# Side-chain swaps in a minibinder against UPF0301 protein AMS19_09185

Target, the bacterial UPF0301 protein AMS19_09185: MESLRGQLLISSGGLYDPNFRHTVVLIGEHTAEGALGVVLNRALNVSVSDAVPPLSDLVPTGEPLFQGGPVQPSSPVLLAELVRPDLADVLVFGSVGFLVGEVPEDIGGRVLRARVYAGYSGWGPGQLEQELSDDSWIIEPAREDDVFTEQPDLLWSRVLGRKGPEYRRLSRMPYDPSMN

Starting minibinder, 70 residues: MTREELLEAMEEVARKELKKELGDDEEADRMLLFLVKEEGGDWVFNVLAEKDGEYSVVAKVEVSEAELNQ

Folding the sequences together gives this model.
């Protein structure tokens, strides 16, 4: 299977885990050893400036902290659109990548947009591939505006809807495990 | 020690101090600790607690790198 780096995983209607209902995950790394990603559309009710003040200058005023996933939830994950792709520590797609470790003091002039996540999502060897074979996820190439959406509540429906009429009908189905 | 390894070690020290202060290891283990400041071997973490899906900053914990050299 080709790497899913830079792809969105869009949760299907068959997922019953409430933590993944209507989730959109950006895959940042996918190899034979597994995969890493962040949930894009789960805003928390605490701001970056309150939770992680050193990163507050990289994001808009009042920007919420996002929940990226259950792995290392106390480790902030910084995802940024950069003026050049070689500024990313881990490039994901286009000029969007992760900044890992100490962020240089002057990095703010090289960041176009950024978002901060508490933790990340991980898959072990073969796990993501198995979930795909079980139709747990729908795949769509990521766009910059998906990552930095100002309407995270609408992201799931929007990315499904752009795939075509079949997926647009899915985007309107209520989550109800009794309907199957 | 890498920067990431040092951060993990200092988070563990801060969590130990939080457990001592709270007297409830399970509650402390559910809280998030984010680094706010690091100067001269002193590290300050914000402590976030979750209740009914809502996070808030409930405390700060300050610890020293000297605590690693026990």
């Amino acid at each position: 299977m080709e790497s899913l780096r830079g792809q969105l995983l869009i949760s299907s209607g068959g997922l019953y885990d409430p933590n993944f209902r209507h989730t959109v995950v950006l895959i940042g790394e996918h190899t034979a050893e597994g995969a890493l990603g962040v949930v894009l559309n789960r805003a928390l009710n605490v701001s970056v400036s309150d939770a992680v003040p050193p990163l507050s200058d990289l994001v808009p005023t009042g920007e919420p902290l996002f929940q990226g996933g259950p792995v290392q939830p106390s480790s902030p994950v910084l995802l940024a659109e950069l003026v050049r792709p070689d500024l990313a520590d881990v490039l994901v797609f286009g000029s969007v990548g992760f900044l890992v470790g100490e962020v240089p003091e002057d990095i703010g002039g090289r960041v176009l947009r950024a978002r901060v996540y508490a933790g990340y999502s991980g898959w072990g060897p073969g796990q993501l591939e198995q979930e795909l074979s079980d139709d747990s996820w729908i795949i769509e190439p990521a766009r910059e505006d998906d990552v930095f959406t100002e309407q995270p509540d609408l992201l799931w429906s929007r990315v499904l809807g752009r795939k075509g009429p079949e997926y647009r009908r899915l985007s309107r189905m209520p989550y109800d495990p009794s309907m199957n | 020690m890498t920067r990431e390894e040092l951060l993990e070690a200092m988070e563990e020290v801060a969590r130990k101090e939080l457990k001592k202060e709270l007297g409830d290891d399970e509650e402390a283990d559910r809280m998030l600790l984010f680094l706010v400041k690091e100067e001269g071997g002193d590290w300050v973490f914000n402590v976030l607690a979750e209740k009914d899906g809502e996070y808030s900053v409930v405390a700060k914990v300050e610890v020293s790198e000297a605590e690693l050299n026990q």

The target site includes a stretch from Leu44 to Pro54, part loop and part helix, along with Leu65, Pro73, Ser74, Pro76, Glu102 and Ala118. The binder faces it with three strands and its first helix.

All structures and binding effects described here are computational predictions, not measurements. Each design changes the binder and is compared with the baseline, the best design so far.

## 1. L48R

Q: Binder Leu48, in the second strand, rests against target Val46 and Ala51. What does L48R do?

A: The swap is predicted to destabilize the complex, and no reliable binding pose emerges. A long, charged side chain probably suits these nonpolar neighbors poorly.

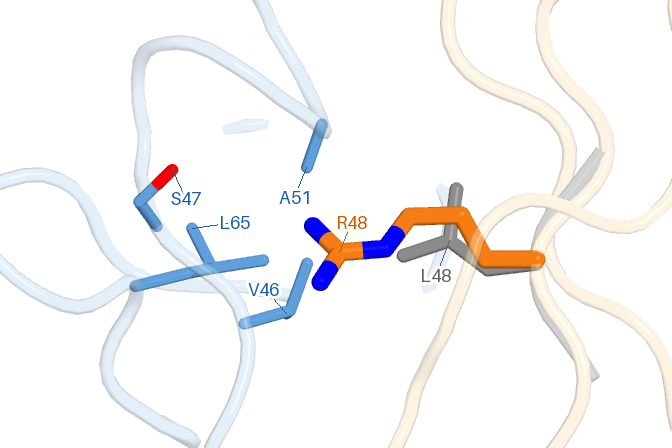
L48R overlaid on the baseline pose near target Val46, Ala51 and Leu65, with the old side chain gray, the new one orange and target residues blue. Throughout, dashed lines are the polar contacts of just the one model drawn; a bond that most other predictions lack is treated as absent in the text.

## 2. R3M and F34D

Q: The binder's first-helix Arg3 forms a salt bridge with target Glu102. Its first-strand Phe34 lies against target Val52, Leu65, Ser74, Pro76 and Ala118. How does R3M with F34D fare?

A: Predicted binding is weaker, and the pose is uncertain. Methionine cannot form the salt bridge, and aspartate brings charge to a largely hydrophobic patch. Either could be responsible.

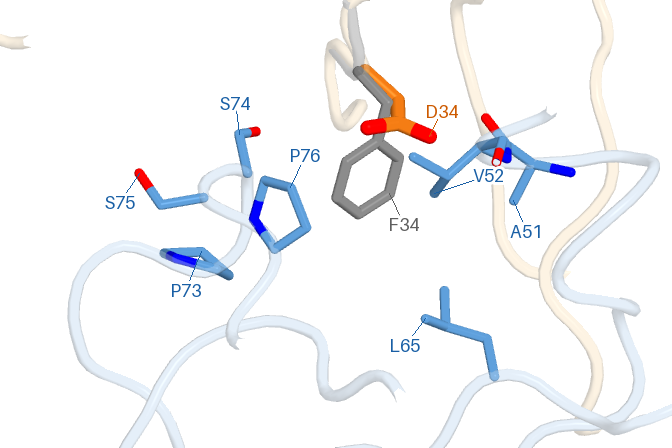
F34D overlaid on the baseline pose near target Val52, Leu65 and Pro76.

## 3. F34W

Q: F34W enlarges the binder ring that contacts target Val52, Leu65 and Pro76. What follows?

A: The design is predicted to bind worse and has no dependable pose. Tryptophan's double ring may be too bulky for the space.

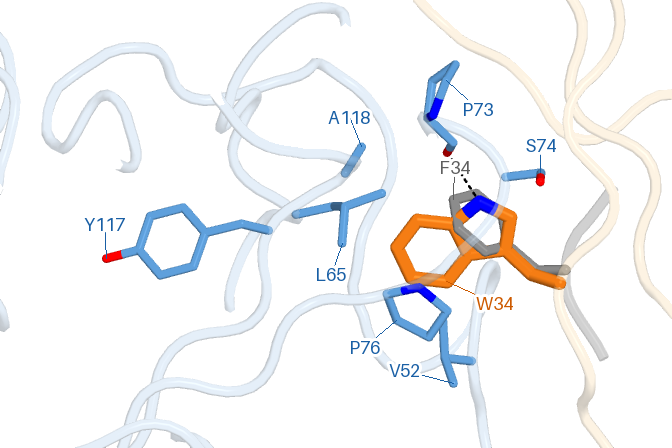
F34W with target Val52, Leu65, Pro76 and Ala118.

## 4. L32A and N46Q

Q: Binder Leu32, in the first strand, touches target Pro73. Second-strand Asn46 hydrogen-bonds to the target backbone at Asp50 and Ala51. What comes of L32A plus N46Q?

A: The modelled interface deteriorates, leaving the binder's placement unclear. Alanine may fall short of the proline, or glutamine may overreach the backbone; the effects cannot be separated.

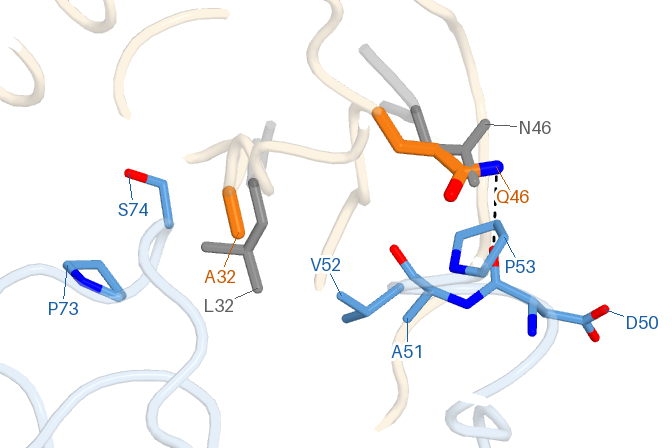
N46Q and L32A with target Asp50, Ala51 and Pro73.

## 5. E54Q and V57Y

Q: In the binder's third strand, Glu54 touches and hydrogen-bonds to target Asn45, while Val57 sits against target Asp50. How do E54Q and V57Y compare?

A: The pair is predicted to be harmful, and the pose is unresolved. Tyrosine's bulk is a plausible cause, since glutamine keeps glutamate's shape, but neither swap is tested alone.

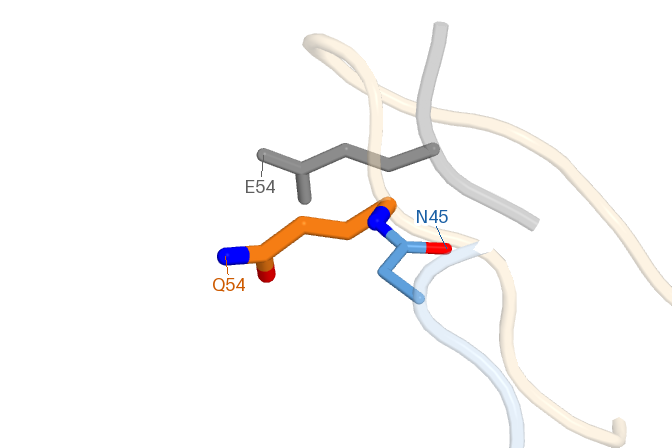
E54Q beside target Asn45.

## 6. L48V

Q: L48V shortens the binder side chain that meets target Val46 and Ala51. What is the effect?

A: It is predicted to stabilize the complex, and this design becomes the baseline. Val48 keeps only the Ala51 contact. Binder Phe34 gains target Ala51 and loses Ala118, and binder Glu11 loses its hydrogen bond to target Ser74. Valine, compact and well suited to strands, may let the sheet settle differently.

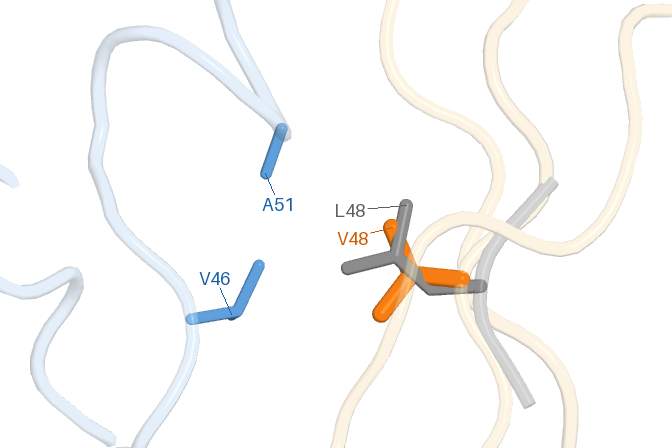
L48V with target Val46 and Ala51.

## 7. F34Y

Q: Binder Phe34 now contacts target Ala51, Val52, Leu65, Ser74 and Pro76. What happens when F34Y adds a hydroxyl?

A: Predicted binding is much weaker, with no trustworthy pose. The hydroxyl may crowd the patch or be buried without a hydrogen-bond partner.

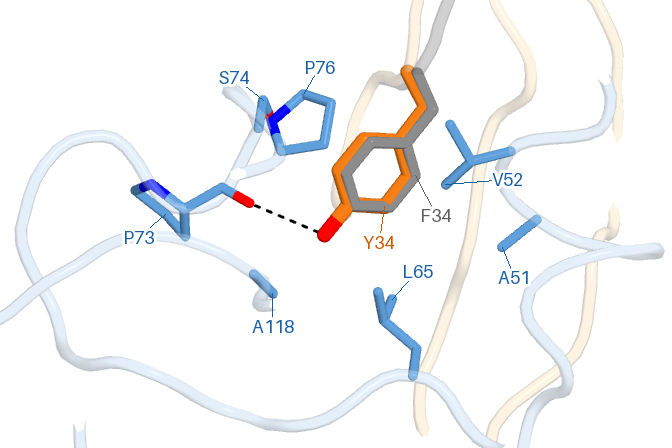
F34Y with target Ala51, Val52, Leu65 and Pro76.

## 8. L32M

Q: Binder Leu32 leans on target Pro73. How does L32M affect binding?

A: The design is predicted to bind better and becomes the baseline, carrying Val48 along. Met32 still meets Pro73, and binder Gly53 gains a backbone hydrogen bond to target Asn45. Flexible methionine may fit the proline ring more comfortably, though the link to that distant bond is unclear.

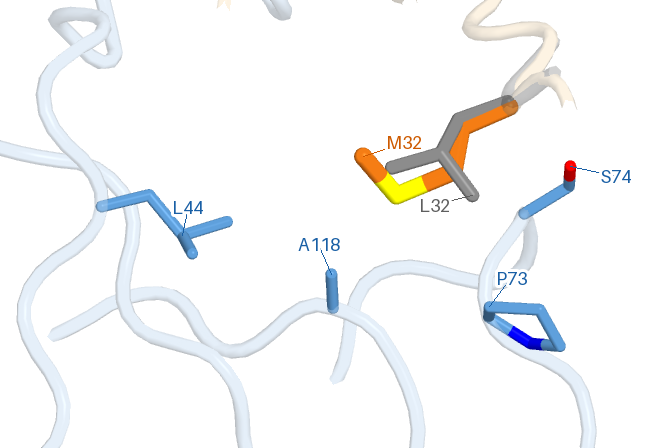
L32M with target Pro73, Ser74 and Ala118.

## 9. V36Y

Q: Binder Val36, in the first strand, nestles against target Pro53. What does V36Y bring?

A: It is predicted to destabilize the complex severely, and the pose becomes uncertain. Aromatic rings often stack on proline, but this spot may lack room for one.

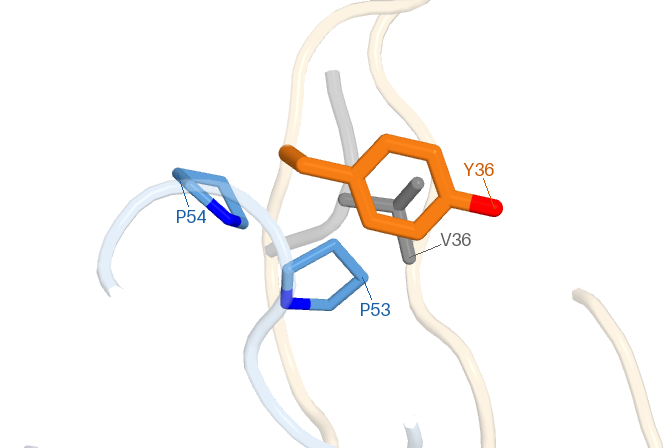
V36Y overlaid on the baseline pose near target Pro53 and Pro54.

## 10. L68A

Q: Binder Leu68, in the last helix, has no lasting contact with the target. What does L68A do?

A: The swap is predicted to be harmless, with no clear gain, so the baseline stays. Ala68 also makes no stable contact, which probably explains the indifference.

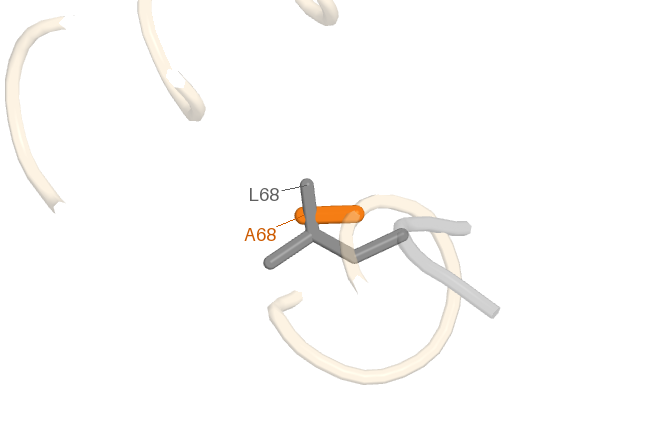
L68A, with no target residue close enough to draw.

## 11. F34T

Q: F34T puts a small, branched side chain where the binder's ring meets target Val52, Leu65 and Pro76. How does it fare?

A: The modelled interface deteriorates sharply, and no convincing pose remains. Short, polar threonine probably leaves much of the patch unfilled.

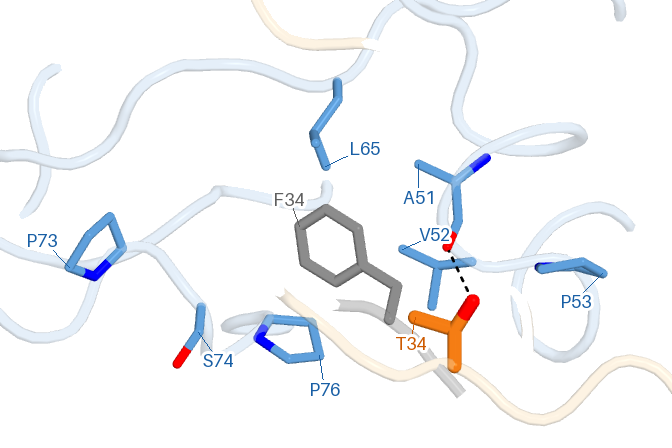
F34T with target Ala51, Val52, Leu65 and Pro76.

## 12. R15H and N46F

Q: The binder's first-helix Arg15 hydrogen-bonds to target Ser74, and its Asn46 to the backbone of target Asp50 and Ala51. What follows from R15H with N46F?

A: The design is predicted to bind far worse, and its placement is unreliable. Phenylalanine's side chain cannot make those bonds, and histidine may not reach Ser74. Their shares of the loss are unknown.

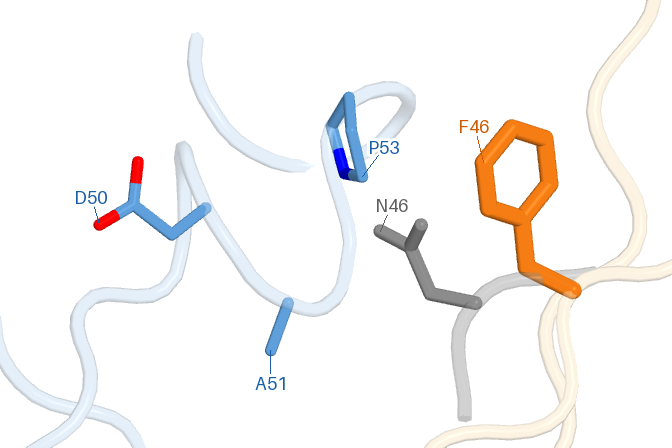
N46F overlaid on the baseline pose near target Asp50, Ala51 and Pro53.

## 13. Y55K

Q: Binder Tyr55, in the third strand, covers target Leu44 and Val46 and makes a backbone hydrogen bond with target Asn45. What is the result of Y55K?

A: The swap is predicted to be very harmful, with the pose left in doubt. A positive charge may be unwelcome on this hydrophobic pair.

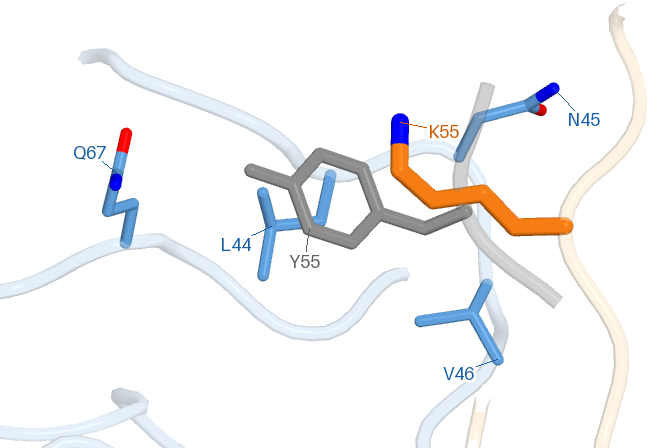
Y55K with target Leu44, Asn45 and Val46.

## 14. E54K and Y55Q

Q: Binder Glu54 now only grazes target Asn45, while Tyr55 lies on target Leu44 and Val46. What do E54K and Y55Q do together?

A: Predicted binding is about the same, and the baseline is kept. Lys54 also just brushes Asn45. Gln55 preserves the Leu44 and Val46 contacts and hydrogen-bonds to Asn45's backbone. Binder Arg30 gains a hydrogen bond to target Gln67, binder Val36 reaches target Pro54, and binder Gly53 loses its bond to Asn45. These changes may balance, and a ring at binder position 55 appears dispensable in this pairing.

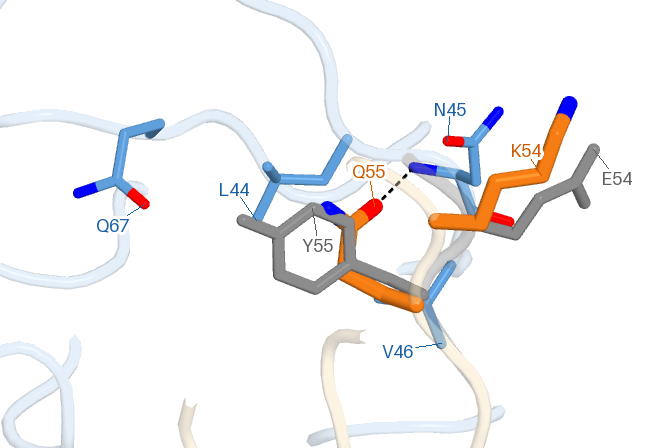
Y55Q and E54K with target Leu44, Asn45, Val46 and Gln67.

## 15. F34N

Q: F34N offers an amide in place of the binder ring lying on target Val52, Leu65 and Pro76. How does the complex respond?

A: Predicted binding is far weaker, and no pose can be trusted. Asparagine is probably too small and polar to cover this surface.

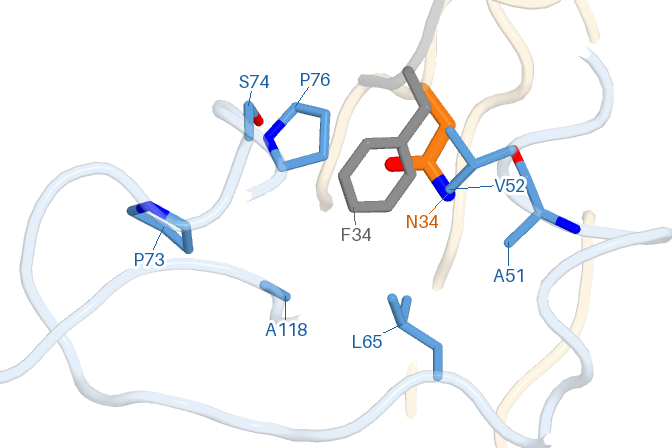
F34N overlaid on the baseline pose near target Val52, Leu65 and Pro76.

## 16. S56Y

Q: Binder Ser56, in the third strand, makes only glancing contact with target Val46. What does S56Y change?

A: The design is predicted to bind worse. Tyr56 finds no lasting target contact, and although binder Glu54 now presses against target Asn45, binder Gly53 loses its backbone bond there. The ring may disturb the strand while adding nothing itself.

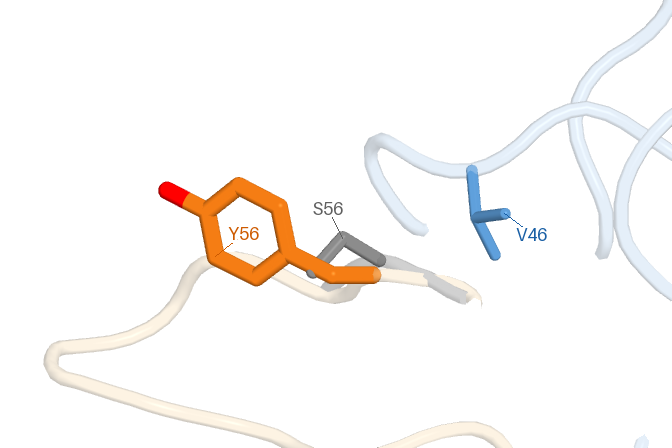
S56Y beside target Val46.

## 17. E11L and E54Q

Q: In the current baseline, the binder's first-helix Glu11 again hydrogen-bonds to target Ser74, and its Glu54 skims target Asn45. How does E11L with E54Q fare?

A: The modelled interface improves, and both swaps are kept. Leu11 rests against Ser74, and Gln54 hydrogen-bonds to Asn45. Shedding negative charge near an acidic target may help, but neither swap can take the credit alone. E54Q also appears in design 5, so V57Y or the different baseline may explain that loss.

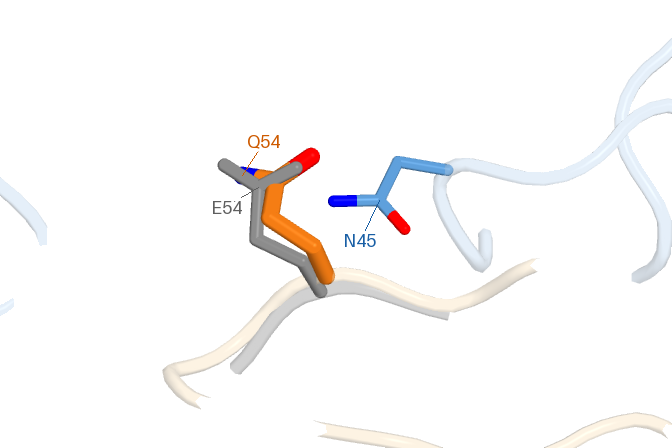
E54Q beside target Asn45.

## What this target wants from a binder

The best design overall is design 17: MTREELLEAMLEVARKELKKELGDDEEADRMMLFLVKEEGGDWVFNVVAEKDGQYSVVAKVEVSEAELNQ

It carries E11L, L32M, L48V and E54Q, has a confidently modelled interface, and is predicted to bind far better than the starting binder.

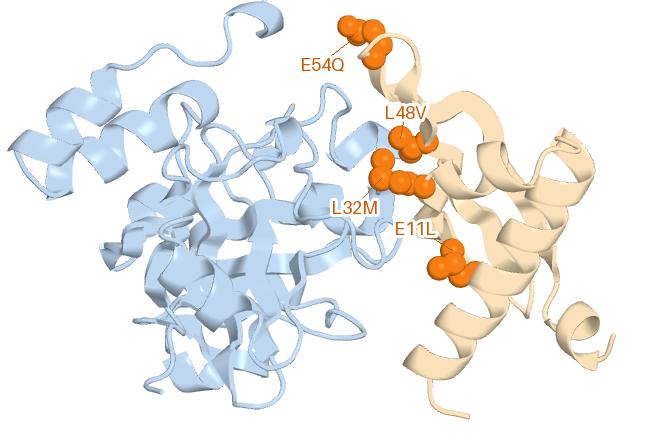
The final complex, with the target pale blue, the binder pale orange and the side chains changed from the start as orange spheres.

The predictions favor phenylalanine at binder position 34, against target Ala51, Val52, Leu65, Ser74 and Pro76. Larger rings and smaller polar residues all lose there. Around it they favor modest nonpolar side chains: binder Met32 on target Pro73, binder Val36 on target Pro53 and binder Val48 on target Ala51. Binder position 55 covers target Leu44 and Val46 with tyrosine, or with glutamine when paired with binder Lys54.

The favored design also has binder Asn46 bonded to the backbone of target Asp50 and Ala51, binder Gln54 bonded to target Asn45, binder Leu11 and Arg15 at target Ser74, and binder Arg3 paired with target Glu102. These positions change only in pairs, so their individual worth is less certain.

The predictions argue against positive charge at binder positions 48 and 55, against tyrosine at 36 and 56 and possibly 57, and above all against replacing Phe34.